# Shaping a nanobody against ribosomal protein bS20

The target was bS20, a protein of the small ribosomal subunit, from an unclassified member of the Gammaproteobacteria. The nanobody's site on it was mostly helical and rich in arginine and lysine, with a short loop between helices.

Target sequence: MANTKQAEKRNRQNEKNRQNNKWQISRMRTAIKNVRLQIAAKDYAESMNAFKIATSFIDRLESKGKIHCNTAARLKSRLNAAIKALLPVADAS

Starting nanobody, 114 residues: DVQLQESGGGLVQAGGSLRLSCAASGSISDMLLVGWWRQAPGKEREFVARILLAEDIDLADSVKGRFTISIDSAENTLALQMNRLKPEDTAVYYCFARYDDDYWGQGTQVTVSS

Structure prediction before any mutation:
Amino acid sequence: MANTKQAEKRNRQNEKNRQNNKWQISRMRTAIKNVRLQIAAKDYAESMNAFKIATSFIDRLESKGKIHCNTAARLKSRLNAAIKALLPVADAS
Amino acid sequence: DVQLQESGGGLVQAGGSLRLSCAASGSISDMLLVGWWRQAPGKEREFVARILLAEDIDLADSVKGRFTISIDSAENTLALQMNRLKPEDTAVYYCFARYDDDYWGQGTQVTVSS
């Protein structure tokens, strides 16, 4: 009886974890989509605001081990580079 | 739960081509990460190719220029096109998906004869 109760609790916790993972992935996907929309609108300020939000979700999934650190860094670097491409080239420092 | 089933493995001569396919019970385009790993006898499972967020492709250096990974949204399958195969590509190839949990396929044998 005690083993069955612990098994049921573990099953509920596992399902809660799967639902939380699904929600965090969906929110990250939405945040990244918004960065790309703002880049397409050529809006640097809103692109940077959206990028900060997307970065927080990317970092959260990385800290949970869902995204490898190299993959997370590459994704952030690619988004940042796309945003910087909206700026004039004169600032090379 | 996501179920993954590989197909397309087999025996091929060096220099030949094979196309692996992985059918999924859940929507592949909604998954965080899908990809292919392989394991040769007596070796650790190693990364081959993956797609993050249905867009960001990464390939192992040993297969760049020879292998292509793609998603077919209409058929809900993950594919690995393997060209210019070498005996060193001989392994069991596993489909992997990361979504609400991590899921592995059963594996498909690829054997490249010299």

Residues are numbered sequentially along each chain, without an antibody numbering scheme. Every structure and every effect on binding described here was computed by a model, and none was measured. Each round altered the parent, meaning the best design up to that point.

## CDR2 and the helix carrying target T71

Round 1 made the CDR2 replacement R50H, and predicted affinity increased. The arginine had only grazed target T71, whereas histidine lay against it and formed a hydrogen bond. Binder L52 also gained contact with target L75. A compact polar ring probably suited this spot better than a long cation. H50 was carried forward.

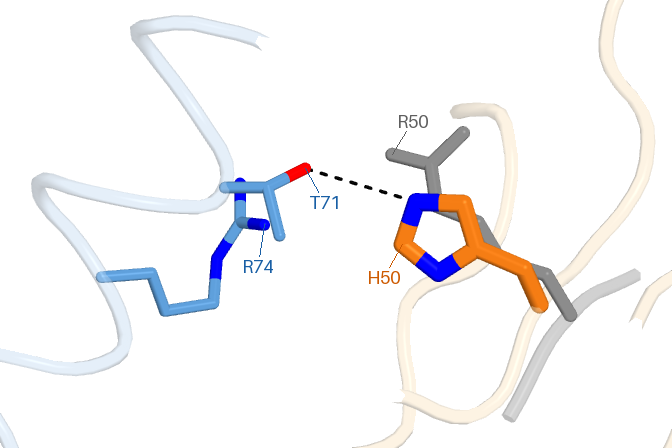
R50H beside target T71 and R74, with the old side chain gray, the new one orange and target residues blue, as in all close-ups. Here and below, any dashes link polar atoms that lie close in one sampled model; a bond that most other predictions lack is treated as absent in the text.

In round 2, D58F was predicted to strengthen binding greatly. Aspartate had touched target R74 and formed a salt bridge with it, while phenylalanine spread across T71, R74, L75 and R78. Arginine has a greasy stem and a flat tip, both good partners for a ring. The broader packing apparently outweighed the loss of that bridge, another from binder D56 to target R78, and a backbone hydrogen bond from binder M31 to target R29. F58 joined the parent.

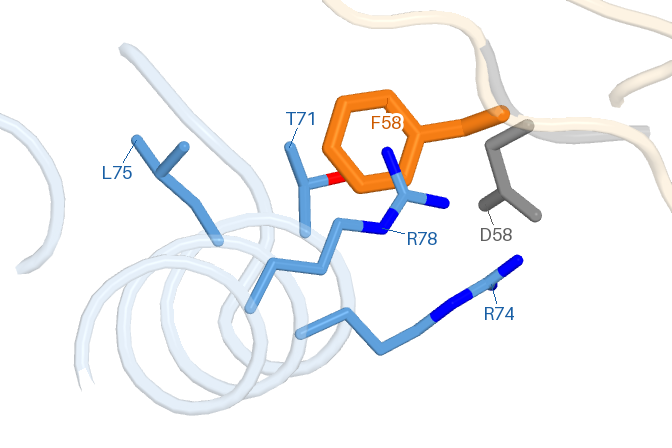
D58F with target T71, R74, L75 and R78.

## Across the three binding loops

Round 3 introduced Y99M in CDR3, and predicted affinity fell sharply. Tyrosine had rested on target K22, but methionine settled on I25. Neighboring binder D100 lost its contacts with target N21 and K22, gaining a backbone hydrogen bond to K66. A flexible chain may have supported the loop less well than a ring, and the parent kept tyrosine.

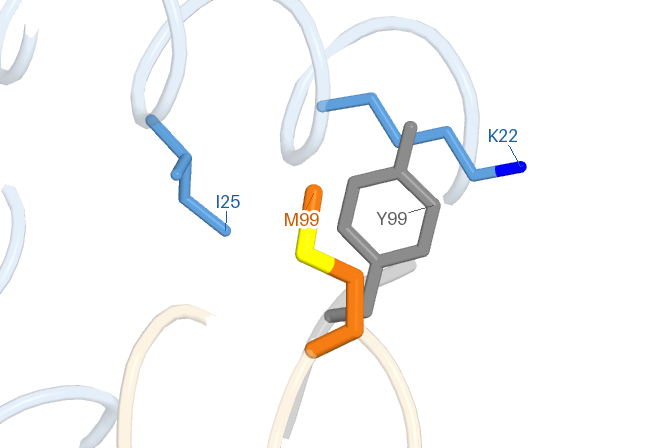
Y99M with target K22 and I25.

Round 4 combined L53Y and I57D in CDR2, which were predicted to weaken binding severely. In the parent, L53 lay against target M28 and R29, and the backbone of I57 hydrogen-bonded to R78. The variant could not be placed reliably on the target, so neither replacement could be singled out. Both were dropped.

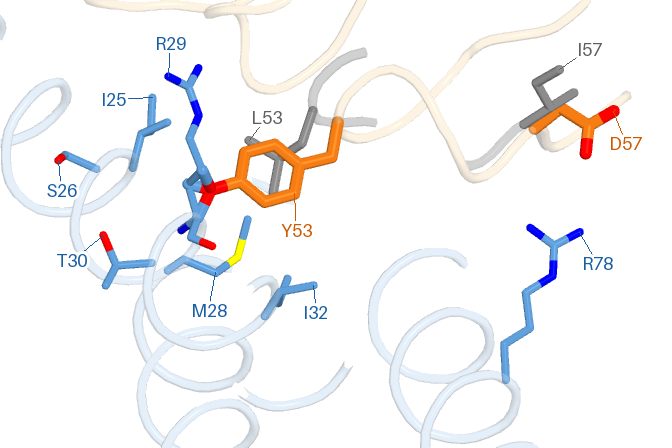
L53Y and I57D with target I25, S26, M28, R29, T30, I32 and R78.

With F58Y in round 5, predicted affinity decreased. Tyrosine preserved the contacts with target T71, R74 and R78 but lost L75. Its hydroxyl was perhaps unwelcome near that nonpolar leucine, and phenylalanine stayed.

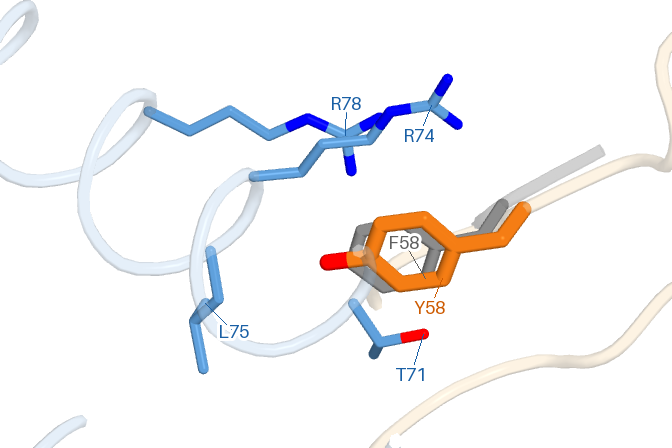
F58Y with target T71, R74, L75 and R78.

Round 6 paired D30Y in CDR1 with F58K, and the predicted loss of affinity was large. Tyrosine maintained the backbone hydrogen bond from position 30 to target R29. Lysine retained only R74 from the ring's contacts and put a positive charge beside it, while binder H50 lost its hydrogen bond to T71. This made F58K the likelier cause, although it was not tested alone. Neither was kept.

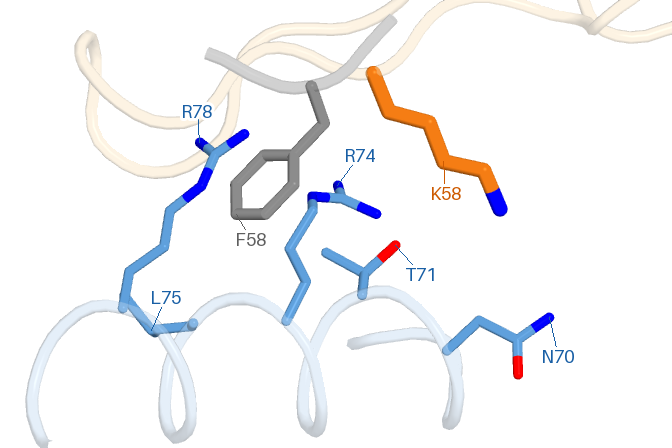
F58K with target N70, T71, R74, L75 and R78.

The CDR1 replacement L32M, in round 7, was predicted to weaken binding drastically. Leucine had nestled among target I25, K66 and I67, and with methionine the model found no dependable arrangement. Both side chains are hydrophobic, so the branched shape may have mattered. Leucine remained.

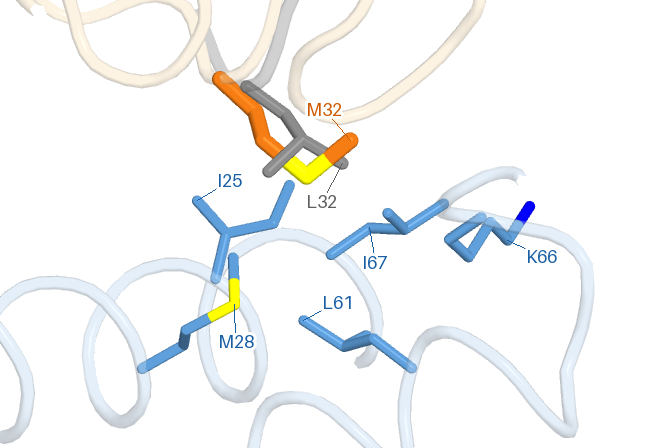
L32M with target I25, M28, L61, K66 and I67.

Round 8 tried D30R, leaving predicted affinity essentially unchanged. Both residues hydrogen-bonded to target R29 through the backbone, which probably explained why even a charge reversal was tolerated. The parent retained aspartate.

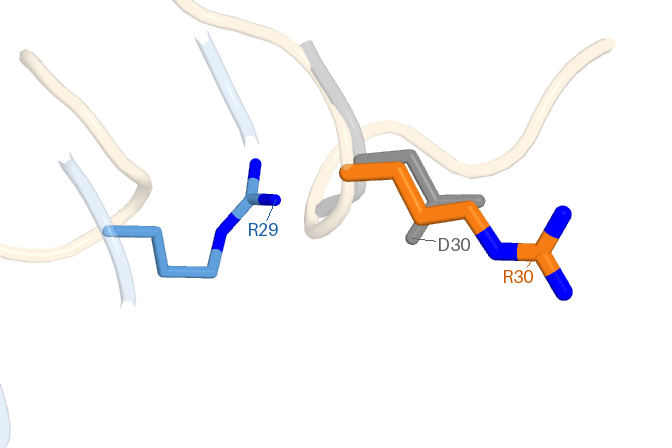
D30R with target R29.

In round 9, I57L and R98G together lowered predicted affinity steeply. Position 57 lost its backbone hydrogen bond to target R78. In CDR3, R98 had lain along target K66 and hydrogen-bonded to the backbone of G65 and K66, whereas glycine, with no side chain, made no lasting contact. Either loss could have contributed, and both replacements were discarded.

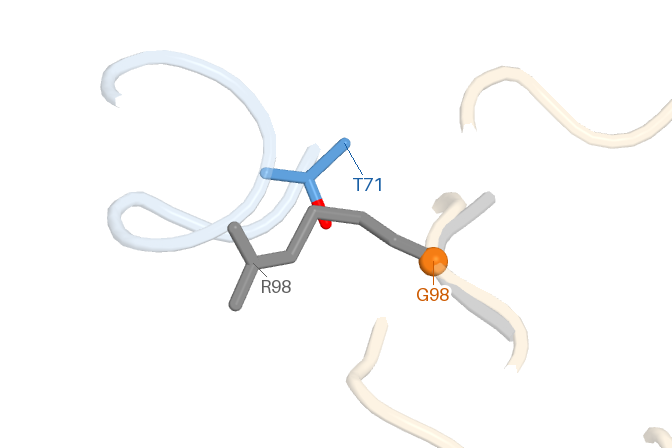
R98G with target T71, the old binder overlaid on the new pose.

Round 10 brought L52Y to CDR2, and binding was predicted to weaken greatly. Leucine had touched target I67 and L75, while tyrosine touched I67 and T71. Binder H50 lost its hold on T71, suggesting that the larger ring had crowded out a useful neighbor. L52 stayed.

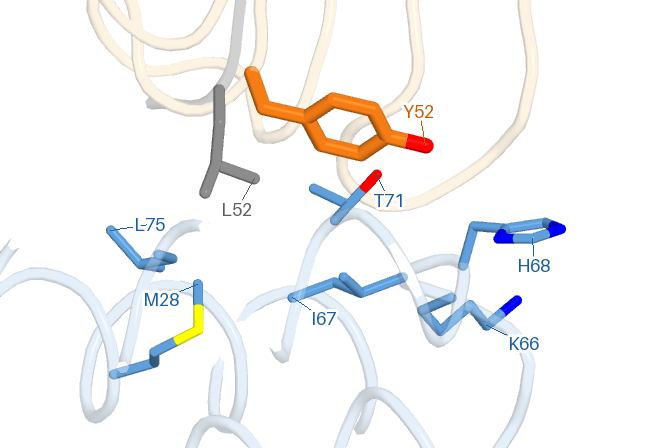
L52Y with target M28, K66, I67, H68, T71 and L75.

## Around target R18 and R74

Round 11 combined L59D in CDR2 with D100L in CDR3, and predicted affinity increased. Leucine at 59 had only brushed target R74, but aspartate made a backbone hydrogen bond to it. At 100, leucine kept the contacts with target R18 and K22 and exchanged a backbone hydrogen bond to N21 for packing against it, plausibly suiting the hydrocarbon parts of these side chains. Binder D101 gained a salt bridge to R18, and Y99 shifted from K22 to I25. This round could not divide the credit, and both replacements entered the parent.

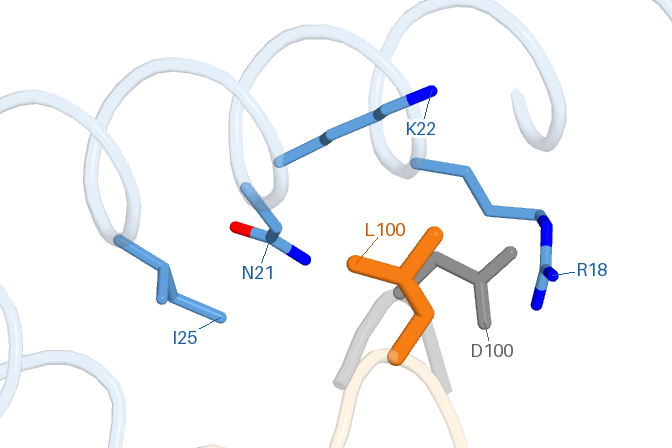
D100L with target R18, N21, K22 and I25.

F58V followed in round 12, with a large decrease in predicted affinity. Valine reached only target R74, giving up T71, L75 and R78, and binder D59 lost its hydrogen bond. Hydrophobic character seemed insufficient without the ring's reach, so F58 was retained.

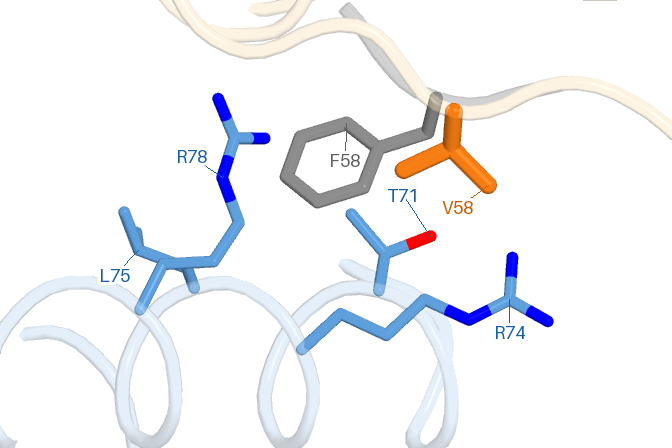
F58V with target T71, R74, L75 and R78.

Round 13 restored the starting residue with F58D, which was predicted to weaken binding. Aspartate formed salt bridges with target R74 and R78 but left T71 and L75 uncovered, and the hydrogen bonds from binder H50 and D59 disappeared. Charge pairing may explain why it fared better than valine, but it did not displace phenylalanine.

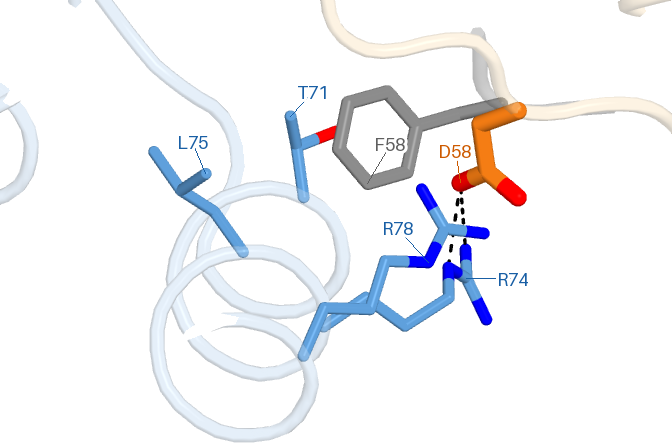
F58D with target T71, R74, L75 and R78.

After D59A in round 14, predicted affinity held steady. Alanine lost the backbone hydrogen bond to target R74 and scarcely met that residue. The bond thus seemed dispensable, pointing indirectly to D100L as the main source of the gain in round 11. The parent kept D59.

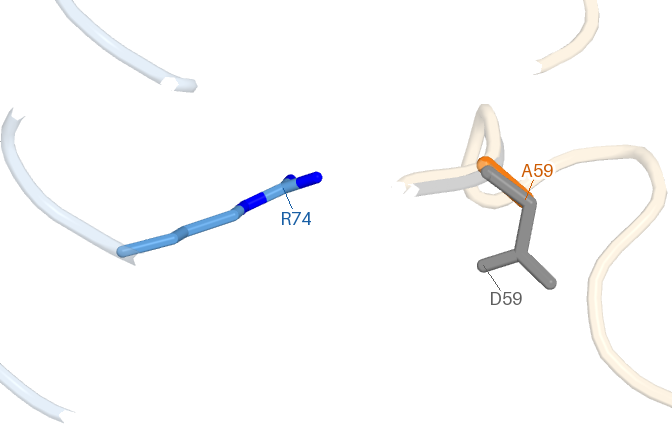
D59A with target R74.

## The CDR3 contacts and the end of CDR2

Round 15 tested Y99F, with no appreciable change in predicted affinity. Phenylalanine kept tyrosine's contact with target I25 and added K22, while binder R98 stopped resting on K66. Together with the methionine result, this suggested that the ring mattered more than its hydroxyl. Y99 remained.

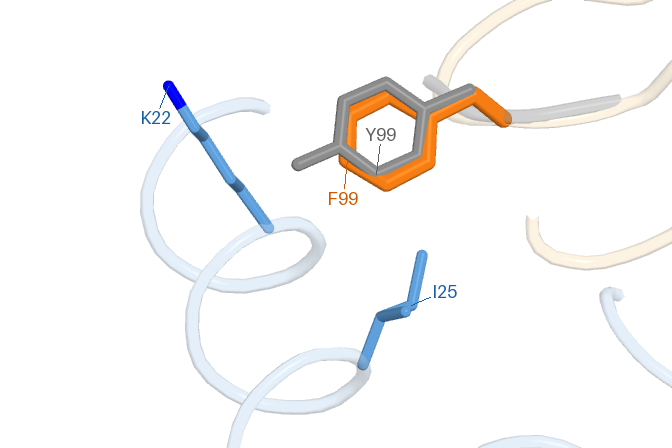
Y99F with target K22 and I25.

In round 16, R98W was predicted to weaken binding severely. Arginine had hydrogen-bonded to the target backbone at G65 and K66, but the tryptophan variant yielded no trustworthy complex. A rigid, bulky ring probably could not replace a slender side chain tipped with hydrogen bond donors. R98 was kept.

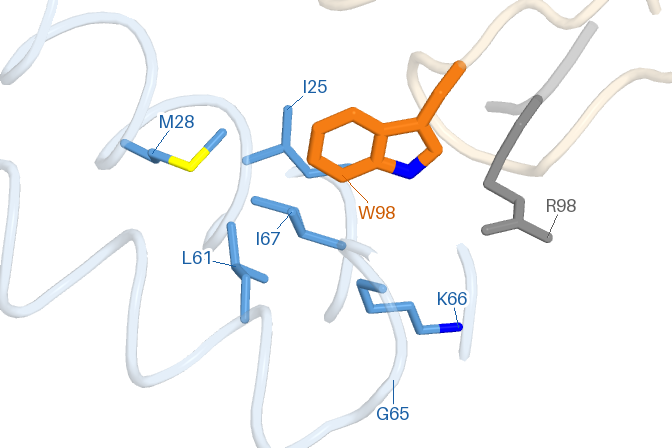
R98W with target I25, M28, L61, G65, K66 and I67.

Round 17 made F58T, and predicted affinity dropped sharply. Like valine, threonine touched only target R74, and binder D59 lost its hydrogen bond. Binder L32 and L52 also let go of target I25 and I67, respectively. Again a short side chain seemed unable to span the patch, and phenylalanine stayed.

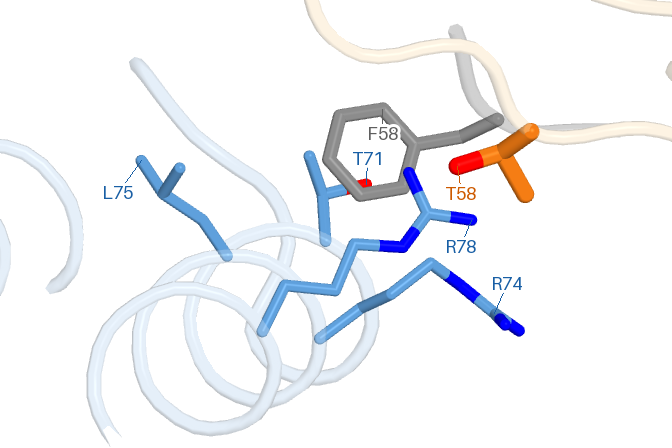
F58T with target T71, R74, L75 and R78.

I57T, in round 18, left predicted affinity about where it was. Threonine preserved the backbone hydrogen bond to target R78, perhaps helped by sharing isoleucine's branching next to the main chain. The parent was unchanged.

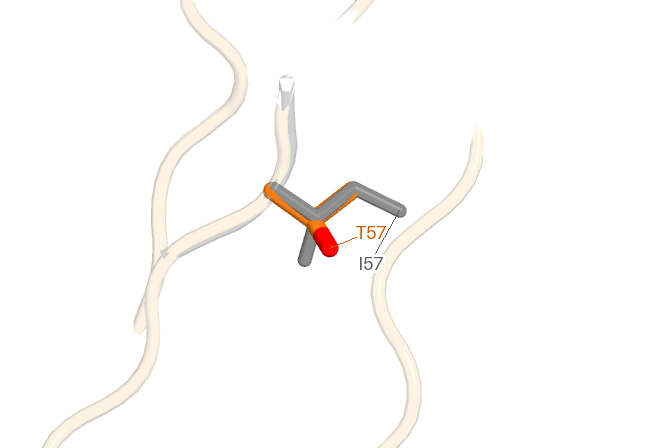
I57T, with no target residue near enough to be drawn.

## What the target wants from a binder

The best design was the parent from round 11, carrying R50H, D58F, L59D and D100L. Its interface was modelled with confidence, and its predicted affinity was far above that of the starting nanobody.

Final sequence: DVQLQESGGGLVQAGGSLRLSCAASGSISDMLLVGWWRQAPGKEREFVAHILLAEDIFDADSVKGRFTISIDSAENTLALQMNRLKPEDTAVYYCFARYLDDYWGQGTQVTVSS

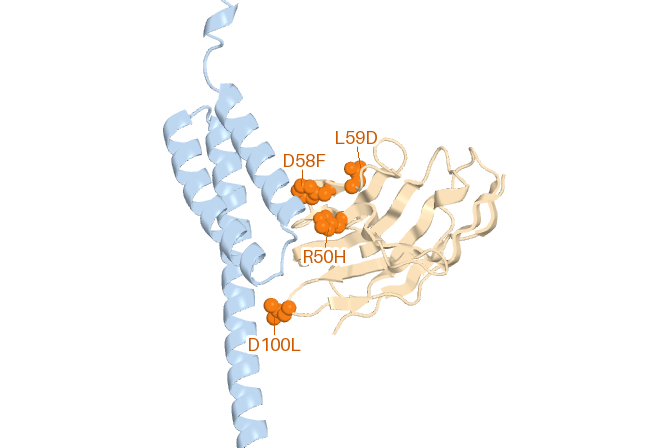
The final complex, with the target pale blue, the binder pale orange and side chains that differ from the start shown as orange spheres.

Although the site was strongly basic, the predictions favored well-fitted packing at its key positions. In CDR2, they favored phenylalanine at 58 across target T71, R74, L75 and R78, histidine at 50 bonding to T71, and leucine at 52 against I67 and L75. Elsewhere they favored leucine at 32 near target I25 and K66, arginine at 98 reaching the loop backbone, an aromatic ring at 99 and, less directly, leucine at 100. Binder E55, D56 and D101 supplied salt bridges to target R36 and R18, but were never varied.

Positions 30, 57 and 59, which bonded through their backbones, each tolerated the replacement tested there alone. The predictions argued against short side chains or an added hydroxyl at 58, bulky rings at 52 or 98, and methionine at 32 or 99.